The chemical problem at this site on the bacterial UPF0235 protein C4576_29485 is twofold: strand backbones need hydrogen-bond partners in the right geometry, while the nonpolar side chains around them need covering without crowding.

Target sequence: MLKVKLVPRSSRNQIIGKEGGIYRIKITAPPVEGKANNALIEYLSGLLEVPKGMVLILSGETSRMKILGVAGLSAEELQRRLDSAMP

Starting 63-residue minibinder: GRRLSPEEFAEGFKEFAEENGKKFDIYEFEDDDGVIYLFVFSGMTADELNALVAEFREELKNQ

Backbone model:
Amino acid sequence: MLKVKLVPRSSRNQIIGKEGGIYRIKITAPPVEGKANNALIEYLSGLLEVPKGMVLILSGETSRMKILGVAGLSAEELQRRLDSAMP
Amino acid sequence: GRRLSPEEFAEGFKEFAEENGKKFDIYEFEDDDGVIYLFVFSGMTADELNALVAEFREELKNQ
């Protein structure tokens, strides 16, 4: 299982480390103040290159802590996008 | 039936998805306003993901 933590306020995207299939990634903070649901979906749709309909809010719709799910993305495609975010 | 915190939901759903043989990755976004957990499922349609979540929520009602 891969687990990735994105570190806001970085001026560039980079993978900090990989251990036991867990990735830690520094990326530019999302342009989403207050984590508005539509803006967050738009941001993730663009970042992961998937249609907006593939981004689901699983829990925390009205909470500052949210759980989202993304369907239709292969492991290869995810890894390609992560690799392209490396310096 | 208790309501789960987002953290409890994430951990429980992770275990449930693993028990059901699903392949996924977890991303964690953290900023000043809060934390977002993102589950990315390989080889699954949006309808299948919705069904998986509904199954998990039904399991929670039985606990």

Nothing here was measured experimentally; all structures and binding effects are computational predictions. In the starting model, the binder's second strand paired with target K66, L68 and V70, flanked by its first strand and two helices. Below, residues belong to the binder unless marked as the target's.

## Step 1: D25N

For binding to the target, D25N was predicted to be about neutral. On the first strand, D25 had no steady partner, whereas the uncharged amide rested against target Y23. That contact brought no clear advantage, so the starting design remained the current lead.

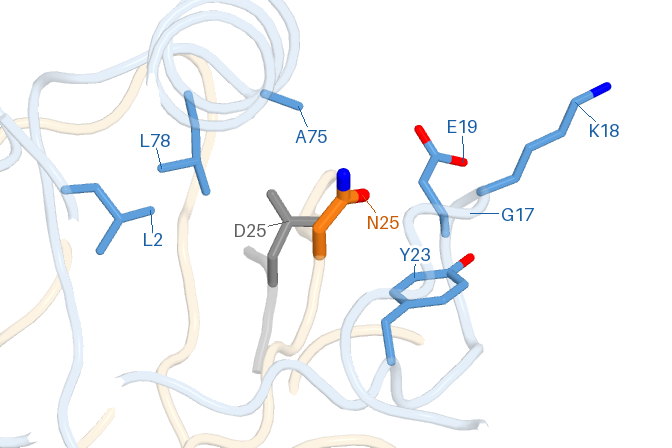
D25N near target Y23 and A75, with the old side chain gray, the new one orange and target residues blue. The close-ups each come from a single predicted structure, whose polar contacts are dashed; some don't hold up in repeat predictions, and the text doesn't count them.

## Step 2: D33N

D33N was expected to leave the binder better able to bind, and it was kept. This loop residue went from grazing target E33 and R64 to making a backbone hydrogen bond with target R64. F41 also gained backbone bonds to target G72 and L73, so the benefit may not have been purely local.

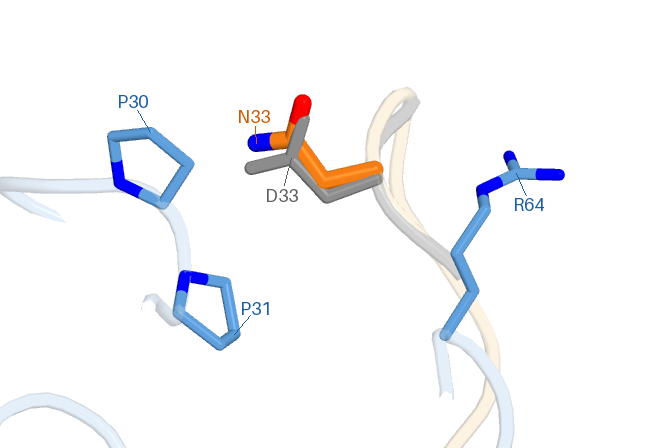
D33N beside target P30, P31 and R64, with the old binder overlaid on the new pose.

## Step 3: V35I, M44P and A46L

The modelled interface after V35I, M44P and A46L was plausibly far less stable, and the set was dropped. Previously, V35 had paired with target R64 and K66, M44 had paired with target G72, and A46 had touched target M54. The variant could not be placed reliably. Proline's missing backbone NH or leucine's bulk could have interfered, but neither was tested alone.

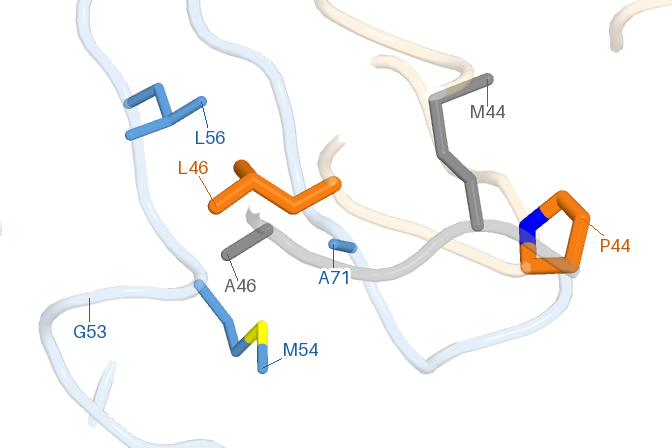
A46L and M44P near target M54, L56 and A71.

## Step 4: Y27N and E28D

Together, Y27N and E28D were predicted to be strongly detrimental and were discarded. Y27 had lain against target L2 and L78, while E28 paired with target L2 and V4. No dependable binding mode emerged afterwards. Shortening both first-strand side chains may have removed needed packing.

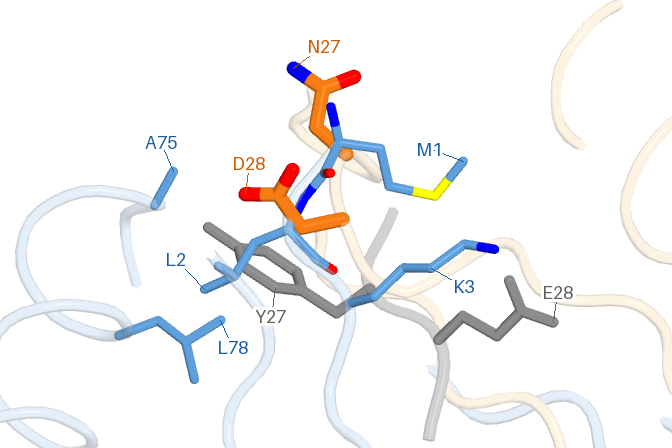
Y27N and E28D, overlaid on the earlier pose, near target L2, K3 and L78.

## Step 5: E7W and S42P

The variant with E7W and S42P was computed to bind better and became the current lead. Position 7 in the first helix still touched target M65, and loop position 42 still touched target S74. Those unchanged partners explain little, though proline may have stiffened the loop in a useful shape.

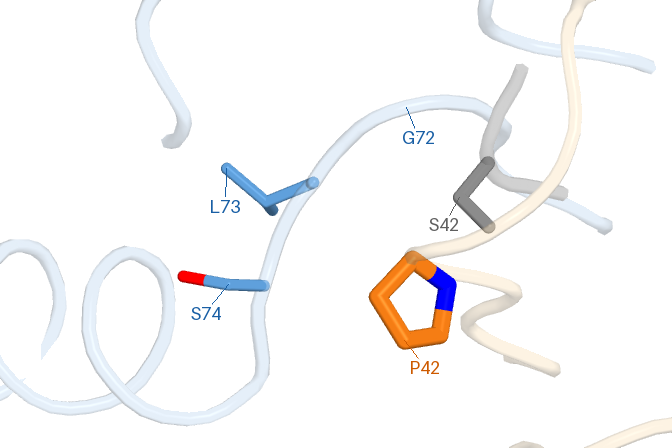
S42P beside target G72, L73 and S74.

## Step 6: F29L and V35P

After F29L and V35P, the predicted interface was plausibly more stable, and both were carried forward. L29 kept target I25 and exchanged target L82 for Y23. P35 gave up a backbone bond to target R64, consistent with having no NH to donate, but kept the bond to target K66 and nestled against target M65. Y27 also gained packing with target A75 and Q79. Either mutation could have been responsible.

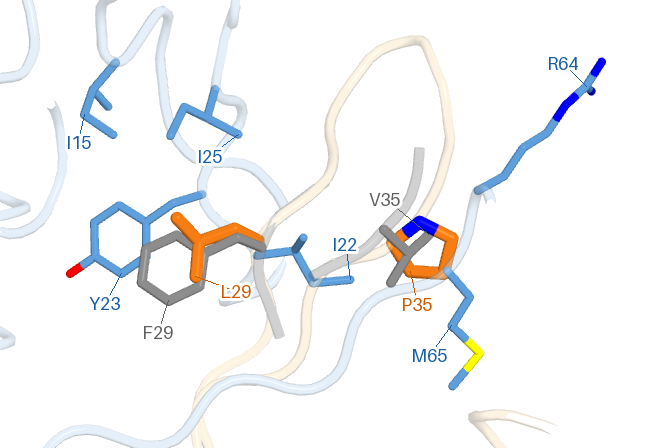
F29L and V35P near target Y23, I25, R64 and M65, with the old binder overlaid on the new pose.

## Step 7: P35I and P42E

For predicted binding, P35I with P42E was detrimental, so both prolines stayed. I35 recovered the backbone bond to target R64 but lost target M65, and E42 only brushed target L73 and S74. Y27 also lost its hydrogen bonds to target A75 and Q79. The recovered bond apparently could not offset the losses.

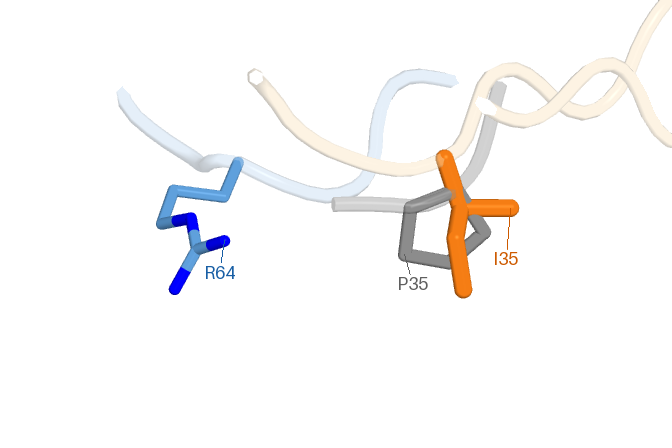
P35I beside target R64, with the old binder overlaid on the new pose.

## Step 8: F13Y

F13Y was expected to leave the binder much less able to bind and was rejected. From the first helix, F13 had covered target L58, which tyrosine hardly reached. P6 and W7 lost contacts too. The added hydroxyl probably suited this nonpolar patch poorly and disturbed the helix's seating.

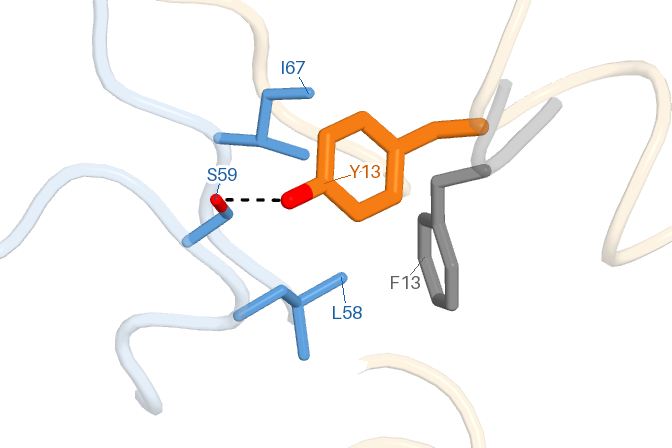
F13Y near target L58, S59 and I67, with the old binder overlaid on the new pose.

## Step 9: N33Q

The computed interface after N33Q was plausibly less stable, so N33 stayed. By now asparagine only skimmed target R64, and glutamine restored a backbone hydrogen bond there. However, D25 and Y27 lost packing on target A75, and Y27 on target Q79, suggesting that the local gain came at the first strand's expense.

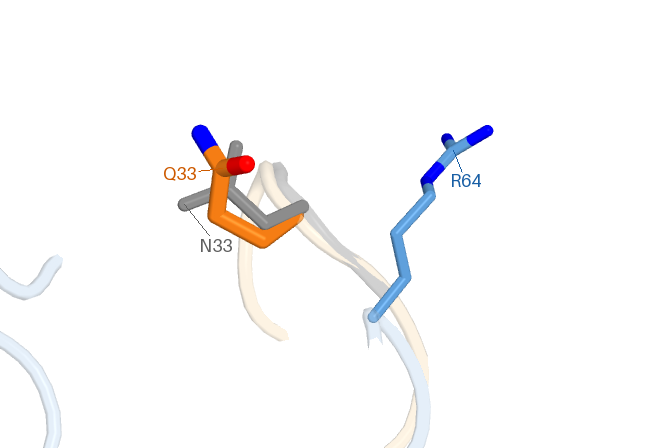
N33Q beside target R64.

## Step 10: W7F, N33Q and L38F

Combining W7F, N33Q and L38F was predicted to be highly detrimental, and none was kept. F7 still met target M65, Q33 touched target K35, and F38 retained target L68, but the binder shifted as a whole. A bulky ring in the middle of the second strand may have forced that move, though this step could not isolate it.

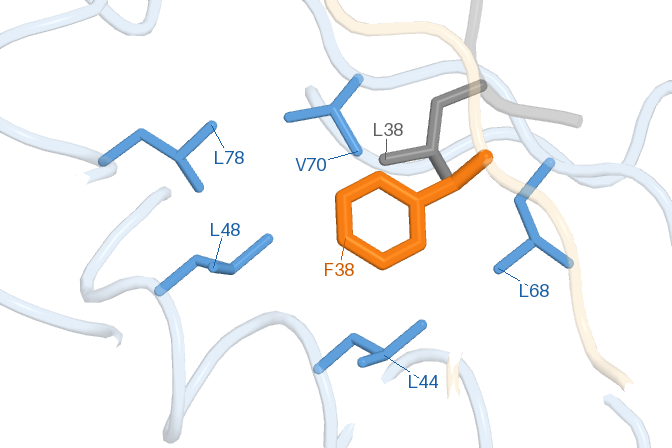
L38F among target L44, L68, V70 and L78.

## Step 11: D25G and F41M

The D25G and F41M variant was modelled as less able to bind, leaving the current lead unchanged. Glycine lost the contact with target A75, while M41 preserved the backbone bonds to target V70 and G72. Elsewhere, L49 lost target A71. Glycine's flexibility may have loosened the first strand, but methionine could also have contributed.

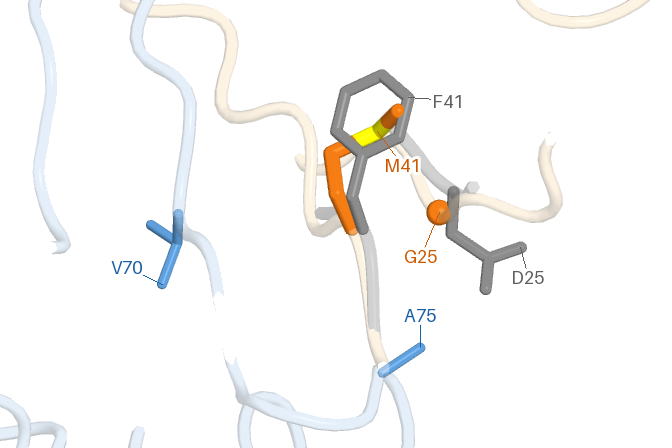
F41M and D25G near target V70 and A75.

## Step 12: D25S, F39I and V40I

With D25S, F39I and V40I, the predicted interface looked far less stable, and the trio was dropped. S25 scarcely reached target A75, I39 kept the same partners as phenylalanine, and I40 touched target V70 as well as L78. F41 lost its backbone bond to target G72. These modest changes do not readily explain so large a decline.

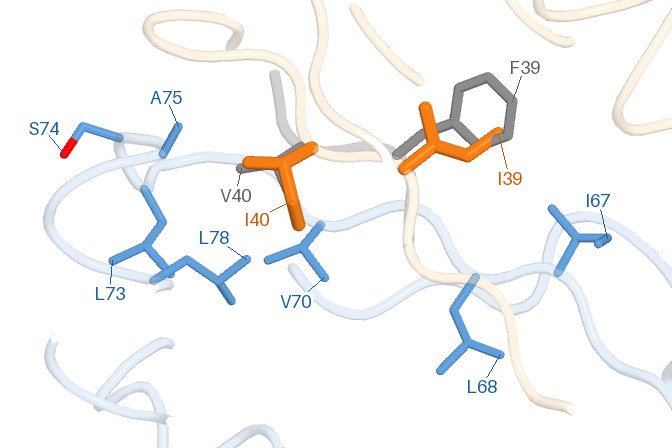
F39I and V40I near target I67, L68, V70 and L78.

## Step 13: Y27V and D32E

For binding, Y27V with D32E was predicted to be beneficial, and the pair joined the current lead. Valine surrendered tyrosine's hydrogen bonds but sat against target Y23, L78 and Q79. In the loop, E32 lost the salt bridges that D32 had made with target R24 and K26. Valine's nonpolar fit and preference for strands may have outweighed those losses, since exposed polar interactions compete with water.

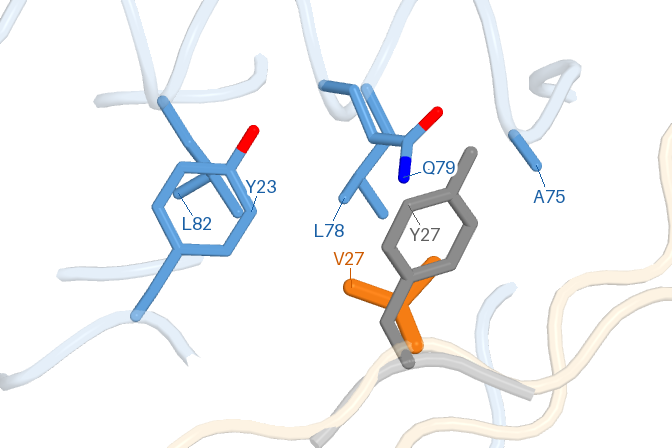
Y27V among target Y23, A75, L78 and Q79.

## Step 14: L38F

L38F alone was expected to leave the binder far less able to bind and was rejected. Leucine had touched target L68 and L78; phenylalanine met target L44, L68 and V70. The binder shifted again, and V27 and E28 lost contacts. This supported the inference that the ring was too bulky here.

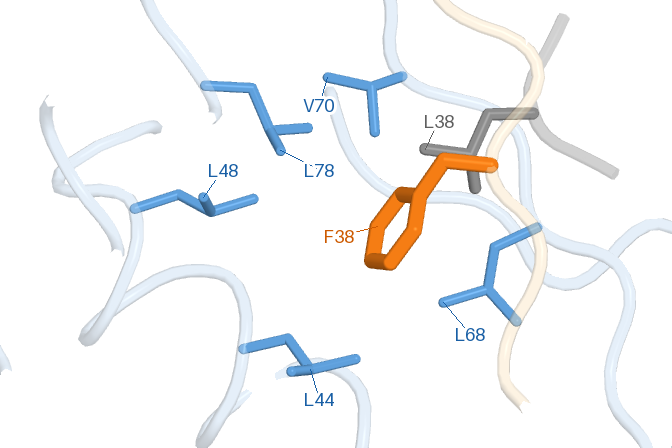
L38F surrounded by target L44, L48, L68, V70 and L78.

## Step 15: W7R, E30A and L38V

The modelled interface after W7R, E30A and L38V was plausibly more stable, and all three were kept. R7 still lay against target M65, and A30 retained backbone bonds to target Y23 and I25. V38 held target L68 and traded target L78 for V70. A compact residue at 38 fitted the crowding explanation, although the credit could not be divided.

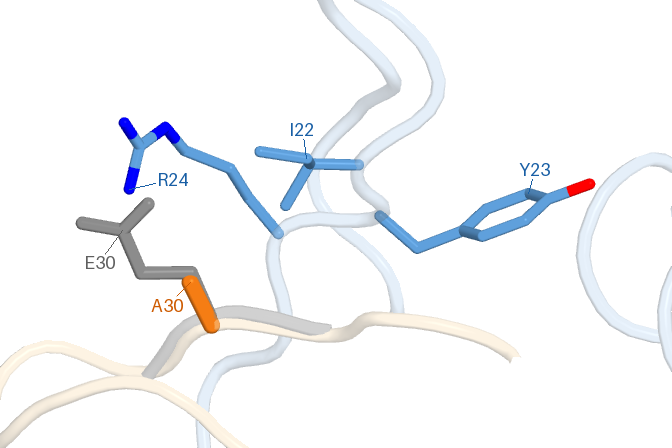
E30A beside target I22, Y23 and R24.

## Step 16: L29V

L29V was computed to be detrimental to binding, so leucine stayed. Valine added target Y23 to the existing contact with target I25, but V27 lost target Q79 and V40 lost target L78. The shorter side chain may have altered how both strands sat against that target helix.

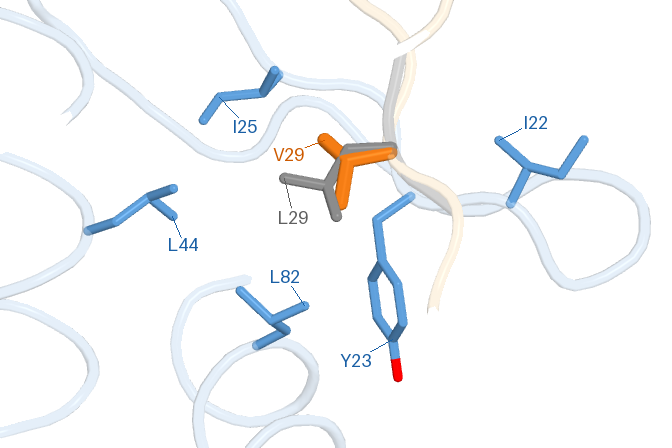
L29V near target Y23, I25 and L82.

## The resulting design

The best design overall came from step 15 and was predicted to bind far better than the start, with a confidently modelled interface. It carried E7R, Y27V, F29L, E30A, D32E, D33N, V35P, L38V and S42P.

Final sequence: GRRLSPREFAEGFKEFAEENGKKFDIVELADENGPIYVFVFPGMTADELNALVAEFREELKNQ

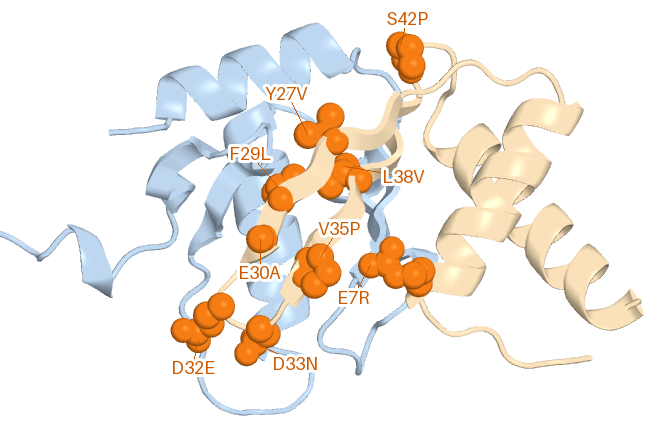
The final complex, with the target pale blue, the binder pale orange and side chains that differ from the start as orange spheres.

## What this target wants

The predictions favor backbone pairing along two stretches: binder positions 28 and 30 with target Y23 and I25, and positions 35, 37, 39 and 41 with target K66, L68, V70 and G72. Around that frame they favor aliphatic side chains, with leucine rather than valine at 29. Valines at 27 and 38 and prolines at 35 and 42 also fit, though each arrived alongside other mutations. Phenylalanine at 13 suits target L58, asparagine is preferred at 33, and position 7 reaches target M65 with quite varied side chains.

They disfavor a hydroxyl on the ring at 13, an aromatic ring at 38 and glutamine at 33. More broadly, they caution against gaining one local contact at the cost of the first strand's packing around target A75 and Q79.